Designing a minibinder against a flavin reductase family protein

How can a helical binder grip a surface made mostly of loops? On this bacterial flavin reductase family protein, the site mixes small nonpolar side chains and exposed backbone with acidic residues and arginines. A binder has to cover the nonpolar parts while replacing the water it strips from the polar ones.

Target sequence: MNLVPSERPWQDAYHILIDAILPRPIAWVSTLGPDGERNLAPFSFFMPVSANPMTLAFAPMRRGRMPDVKKDTLRNIEACGEFVVNVVTRRHADAARRSAHRLPIDADEFERAGVSAAPSIDVAPPRIAESPVSFECVTHRIVDLGDEAGGGHLIIGRVLRVHLADELLDDRGRVVHGRLEPVGLIGAEDYLGLGGLFELARSD

Starting binder, 78 residues: SIEKLYEEAQKIKVEDIEELLKELEKLIDNTDDRRVLIYLKHTLIVLKNKLDPKDEEQKKIREKAIKLIRKINKMRYG

Here is the predicted structure of the unmutated complex.
Amino acid sequence: MNLVPSERPWQDAYHILIDAILPRPIAWVSTLGPDGERNLAPFSFFMPVSANPMTLAFAPMRRGRMPDVKKDTLRNIEACGEFVVNVVTRRHADAARRSAHRLPIDADEFERAGVSAAPSIDVAPPRIAESPVSFECVTHRIVDLGDEAGGGHLIIGRVLRVHLADELLDDRGRVVHGRLEPVGLIGAEDYLGLGGLFELARSD
Amino acid sequence: SIEKLYEEAQKIKVEDIEELLKELEKLIDNTDDRRVLIYLKHTLIVLKNKLDPKDEEQKKIREKAIKLIRKINKMRYG
């Protein structure tokens, strides 16, 4: 079977993306509103994009019912230009799921998710104290991908500082495989942890 | 220390917040160190979140905290 996405409802394209592009890493993004309102939300359209300078990207999607209403994360980043990407571990996957629920702009999403805020060093948004990896970011660019339902924005972030929990690291300061226990997303609501690792030998 | 002020803010009683805001405003006015300003902003957010916006007296104090947050937002932020 083959299909032309423009000839189908956007929901068909969305389901193909989330069911066929997997596992998707999760950006657990903390931001601040202009009055200091702490915001926290997970996004599964997320990837590393450059090592030099260290750069990552994530893409909040427009809401289907109200595509003109920007998500709070996007509004905060447009206004303040700073955010923190926190890694979601197996231990805190449910907290990340809880933070996906829409809340009033003046609500404290850290308290409702049941996680603690910790001060960042180079940016104003807090990091999640319980996350073993956090990336302090400034906005490099925001690219509008489409203004209708199912559209969205690509947020490209330059990483100013990385927090790594010491228990993740070997003697060389590298993250040891298996210690992080990250989760990814499959489809809309299924989560994947690290499974069996296998190596493909390289010829040198 | 800035870290000590943050810890104090976590434990402070509502009736003591307005006096701490006066101390924080003096610190904000006497520094241009970006990392100190970021840390002071975290402290102000903690204080703001302790104040009930539905209580008339606390709302006034809460608006003072928001004003200081906005003041830091306008300062050079490297």

All structures and outcomes here come from computation, so each effect on binding is a prediction and has not been measured. Every substitution is made in the binder, starting from the running best.

Design 1. Q: What follows from changing arginine 35 to lysine, asparagine 49 to histidine and isoleucine 66 to valine? A: The set is computed to be neutral, so the starting design remains the running best. Lys35 keeps the salt bridge to target Asp122 and stays near the like charge of target Arg161, but loses its packing against target Ile121. His49 rests against target Asp108 where asparagine made a hydrogen bond, and Val66 still touches target Asp35. Binder Lys48 gains a hydrogen bond to the Asp35 backbone, while binder His42 shifts from target Pro126 to Ala124. These gains and losses may cancel.

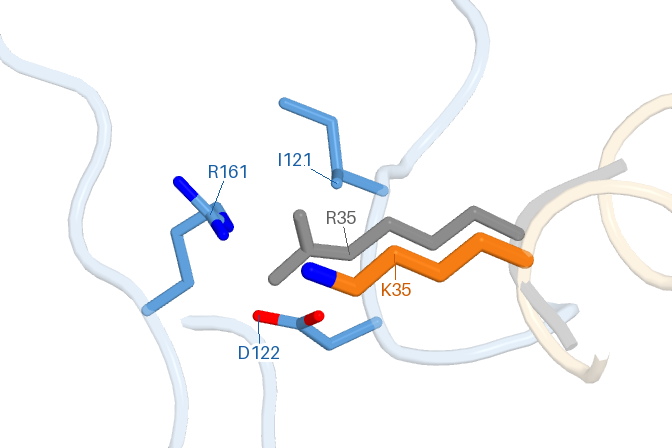
Arginine 35 to lysine beside target Ile121, Asp122 and Arg161, with the old side chain gray, the new one orange and target residues blue. These views use one predicted model apiece and draw its polar contacts as dashes; only those that persist from model to model count as bonds in the text.

Design 2. Q: How does glutamate 8 to arginine, in helix 1, fare? A: It is computed to make little difference and is not kept. Neither side chain has a lasting contact with the target, which probably explains why reversing the charge goes unnoticed.

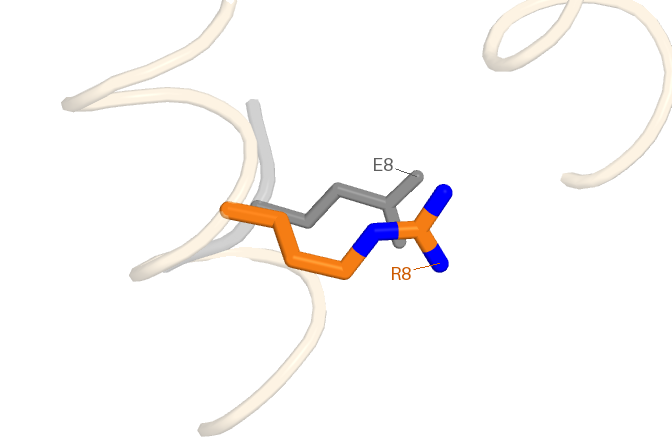
Glutamate 8 to arginine, with no target residue near enough to draw.

Design 3. Q: What about arginine 34 to asparagine and tyrosine 39 to leucine in helix 3, with tyrosine 77 to alanine in helix 4? A: Together they are computed to be favorable, and this becomes the running best. Arg34 had a salt bridge to target Glu82 and a hydrogen bond to the target Asp122 backbone, whereas Asn34 only grazes Asp122. Leu39 still covers target Pro119, Ala77 gives up the tyrosine's contact with Glu82, and binder His42 loses its hydrogen bond to the target Ser120 backbone.

These losses do not explain the gain. However, binder Arg76 now pairs with Glu82, so removing two large side chains may have given it access. No single substitution can be credited.

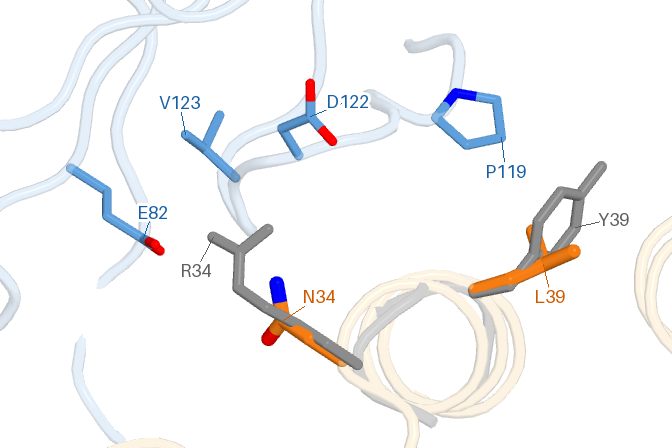
Arginine 34 to asparagine and tyrosine 39 to leucine, with target Glu82, Pro119, Asp122 and Val123.

Design 4. Q: What is the effect of isoleucine 45 to methionine, in helix 3? A: This is computed to be strongly unfavorable and is dropped. Ile45 nestles against target Leu32, Gly36 and Arg38, but with methionine no reliable placement of the binder emerges. Both side chains are hydrophobic, so shape is the likely issue: a long, flexible chain may fit poorly where a compact, branched one sits.

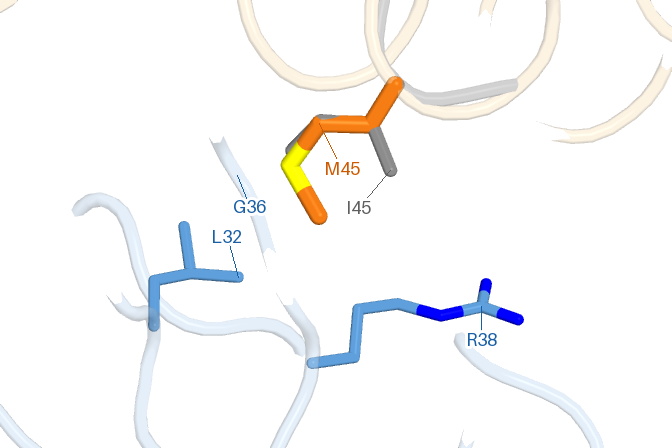
Isoleucine 45 to methionine, overlaid on the earlier pose, with target Leu32, Gly36 and Arg38.

Design 5. Q: Suppose we change tyrosine 6 to glutamine, leucine 39 to alanine and arginine 76 to lysine? A: The combination is computed to be highly unfavorable, and the binder's position becomes uncertain. In the running best, Tyr6 and Leu39 both lie against target Pro119, and Arg76 pairs with target Glu82. Removing nonpolar cover from the proline could be costly, as could shortening the cation's reach, but the effects cannot be separated.

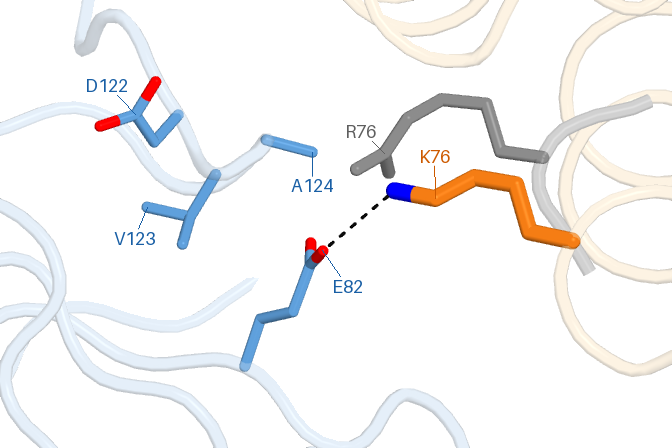
Arginine 76 to lysine, with target Glu82, Asp122, Val123 and Ala124.

Design 6. Q: What results from arginine 35 to proline, asparagine 49 to valine and arginine 76 to lysine? A: This too is computed to be very unfavorable and is discarded, with no dependable pose. Proline cannot reproduce Arg35's salt bridge to target Asp122 or likely its contact with Ile121, and it may distort helix 3. Asn49 only brushes target Arg38 and Asp108, but valine offers neither a polar partner. Lys76 again appears alongside other changes, so its share is unknown.

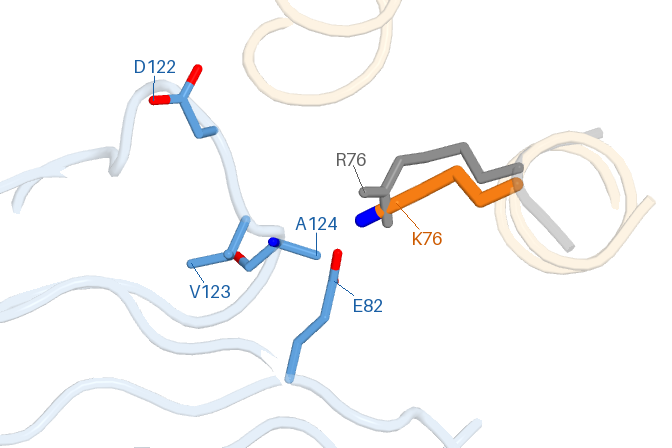
Arginine 76 to lysine, overlaid on the earlier pose, with target Glu82, Asp122, Val123 and Ala124.

Design 7. Q: How do isoleucine 38 to valine, histidine 42 to tyrosine and arginine 76 to alanine perform? A: The trio is computed to be markedly unfavorable and is set aside, its binding mode unresolved. Ile38 lies along target Asp122, Val123 and Ala124, while His42 touches target Pro119 and Pro126 and hydrogen bonds to the Ala124 backbone. Valine may leave a gap, tyrosine may crowd the loop, and alanine cannot pair with target Glu82. Any of these could contribute.

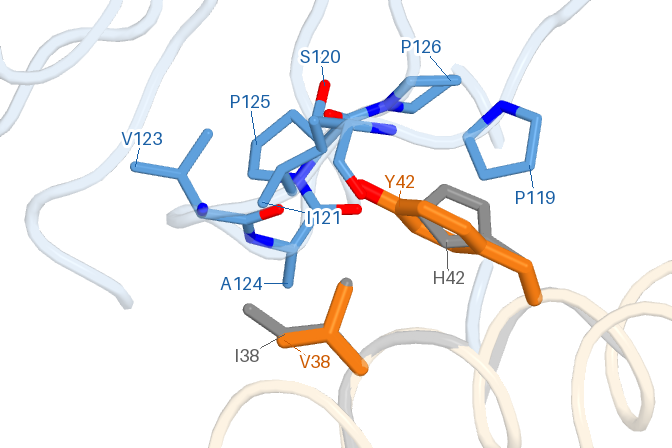
Histidine 42 to tyrosine and isoleucine 38 to valine, overlaid on the earlier pose, with target Pro119 to Ile121 and Val123 to Pro126.

Design 8. Q: What does arginine 76 to tyrosine do alone? A: It is computed to be strongly unfavorable, so the running best stands. A neutral ring replaces the salt bridge partner of target Glu82, and the complex is no longer predicted with confidence. This suggests that arginine's charge and reach matter here, although the ring's bulk may also hurt.

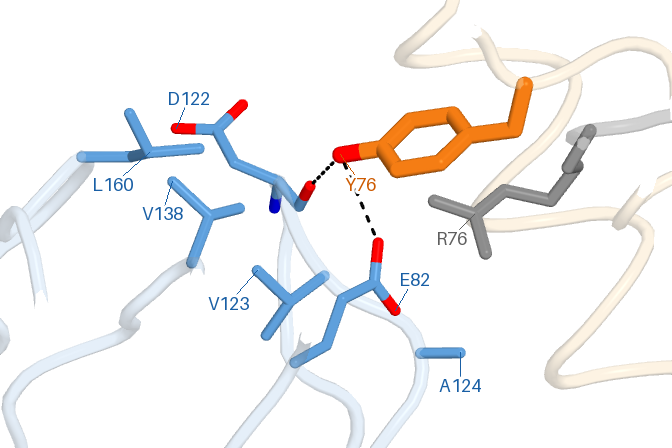
Arginine 76 to tyrosine, with target Glu82, Asp122, Val123, Ala124, Val138 and Leu160.

Design 9. Q: What happens with asparagine 49 to aspartate, in helix 3? A: The substitution is computed to be unfavorable and is not carried forward. The light contacts with target Arg38 and Asp108 vanish, although binder His42 regains its hydrogen bond to the target Ser120 backbone. Since the shape hardly changes, repulsion from Asp108 is a plausible cause. That would also fit the tolerance of histidine in design 1.

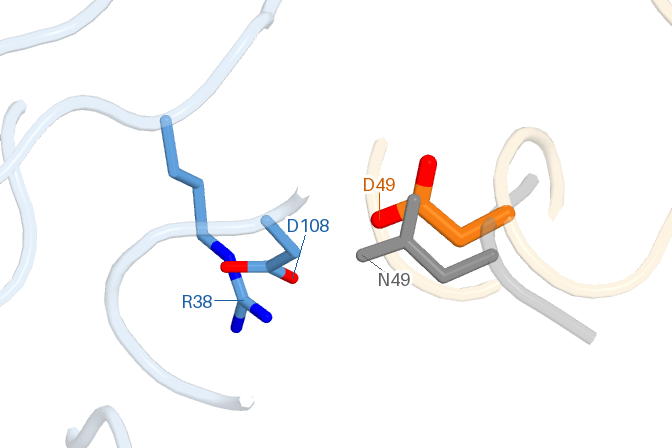
Asparagine 49 to aspartate, with target Arg38 and Asp108.

Design 10. Q: And arginine 70 to histidine, in helix 4? A: Histidine is computed to be unfavorable, so arginine stays. Arg70 forms a salt bridge with target Asp35, whereas the variant has no trustworthy pose. Histidine is shorter and mostly uncharged at neutral pH, so it probably cannot sustain that pairing.

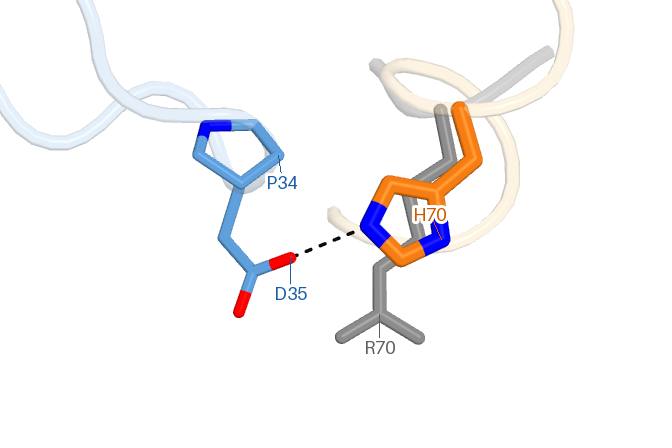
Arginine 70 to histidine, with target Pro34 and Asp35.

Design 11. Q: What comes of histidine 42 to asparagine, in helix 3? A: This substitution is computed to be strongly favorable and joins the running best. Asn42 keeps the contact with target Pro119 and the hydrogen bond to the target Ala124 backbone, while letting go of Pro126. Binder Tyr6 also gains a hydrogen bond to the target Ala117 backbone. A smaller polar group may let the binder settle more comfortably against this loop, consistent with the possible crowding by tyrosine in design 7.

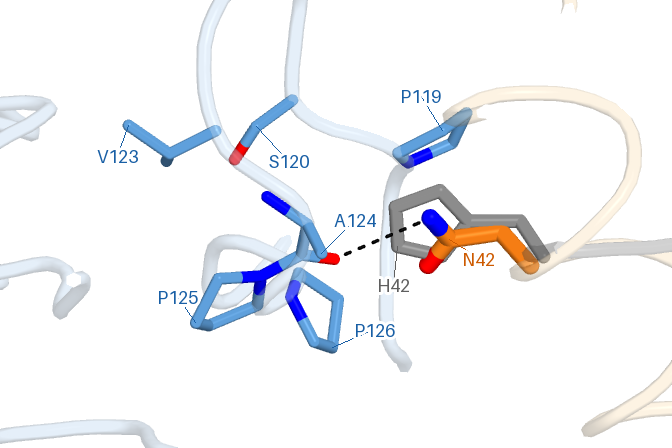
Histidine 42 to asparagine, with target Pro119, Ser120 and Val123 to Pro126.

Design 12. Q: How does lysine 22 to aspartate, in helix 2, compare? A: It is computed to be neutral, and lysine is retained. The position makes no persistent target contact with either charge, so the interface presumably has little to respond to.

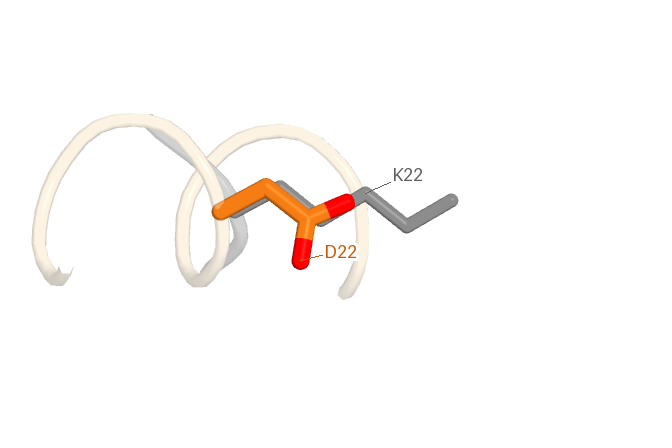
Lysine 22 to aspartate, with no target residue within drawing range.

Design 13. Q: What if we change glutamine 10 to asparagine, isoleucine 38 to proline and arginine 70 to tyrosine? A: The result is computed to be very unfavorable and is dropped, with no clear docking position. Gln10 only skims target Ala117, but Ile38 covers target Asp122 to Ala124 and Arg70 pairs with target Asp35. Proline could bend helix 3, and tyrosine removes a charge that design 10 suggests is useful. Their individual costs remain unknown.

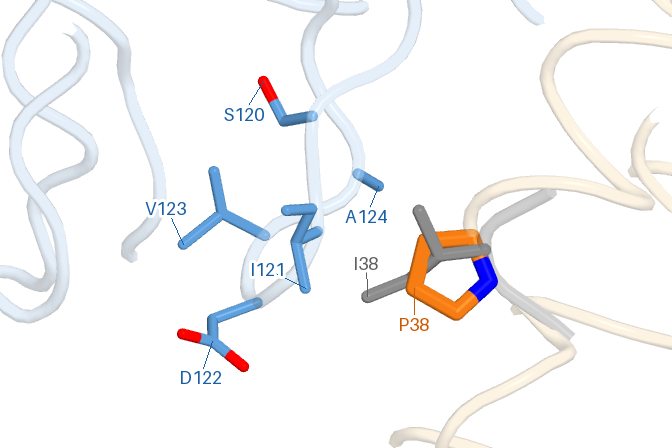
Isoleucine 38 to proline, overlaid on the earlier pose, with target Ser120 to Ala124.

Design 14. Q: What is the effect of lysine 74 to arginine, in helix 4? A: The exchange is computed to leave things about level and is not adopted. It preserves the charge, and neither residue steadily engages the target, despite lying on the same helix as binder Arg70 and Arg76.

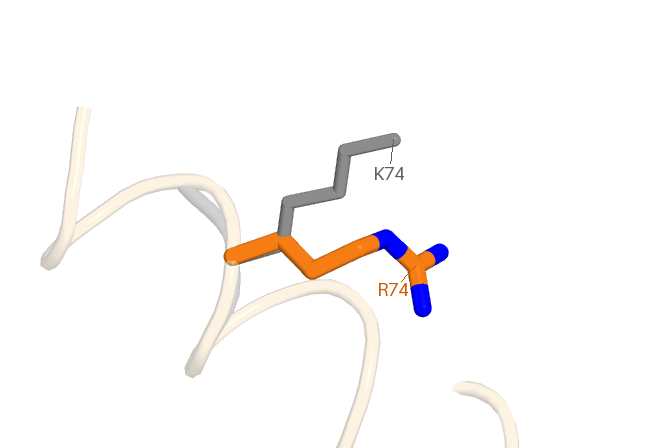
Lysine 74 to arginine, with no target residue close enough to show.

Design 15. Q: What follows from tyrosine 6 to aspartate, asparagine 34 to glycine and arginine 76 to phenylalanine? A: The set is computed to be strongly unfavorable and is not kept, and the binder cannot be placed reliably. Aspartate lacks the ring with which Tyr6 covers target Pro119 and reaches the Ala117 backbone. Asn34 scarcely meets target Asp122, though glycine could loosen the helix. Phenylalanine cannot form the salt bridge to target Glu82, echoing design 8, but the blame may be shared.

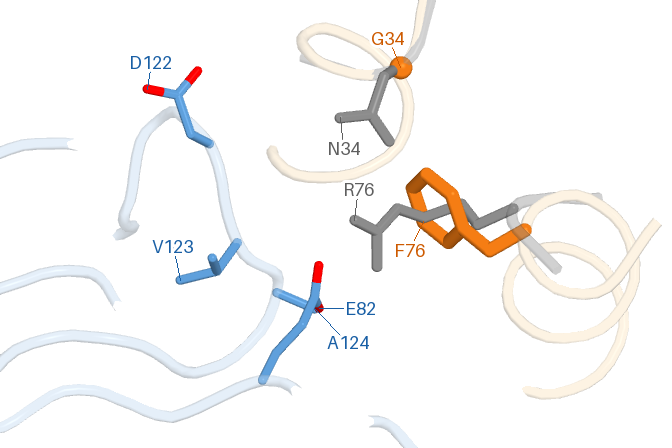
Arginine 76 to phenylalanine and asparagine 34 to glycine, overlaid on the earlier pose, with target Glu82, Asp122, Val123 and Ala124.

The overall best is design 11, which carries arginine 34 to asparagine, tyrosine 39 to leucine, histidine 42 to asparagine and tyrosine 77 to alanine. It is computed to be far more favorable than the start, with a confidently predicted interface.

Final binder: SIEKLYEEAQKIKVEDIEELLKELEKLIDNTDDNRVLILLKNTLIVLKNKLDPKDEEQKKIREKAIKLIRKINKMRAG

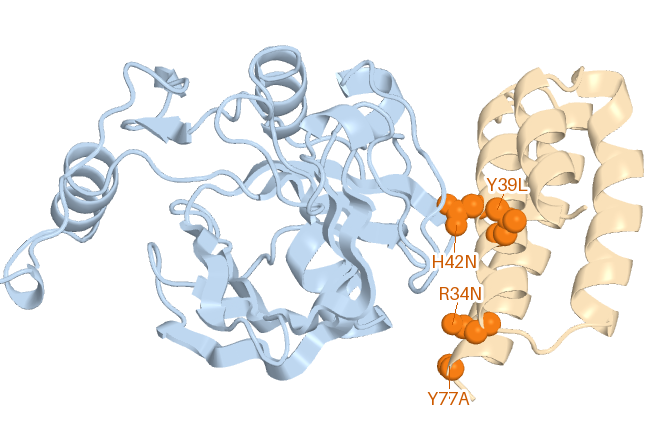
The final complex, with the target pale blue, the binder pale orange and side chains that differ from the start as orange spheres.

For this target, the predictions favor an interface carried by binder helices 3 and 4, with help from Tyr6. Single substitutions give the firmest guidance: a small polar asparagine at 42 for the target Ala124 backbone, a branched isoleucine at 45 against target Leu32, Gly36 and Arg38, arginines at 70 and 76 for target Asp35 and Glu82, and a neutral hydrogen bond donor at 49 beside target Asp108.

With less direct support, they favor binder Tyr6 and Leu39 over target Pro119, binder Ile38 along target Asp122 to Ala124, and a cation at 35 for Asp122, with small residues at 34 and 77. They discourage methionine at 45, aspartate at 49, rings in place of Arg70 or Arg76, and probably proline within helix 3. The substitutions tried at 8, 22 and 74 offer no predicted gain.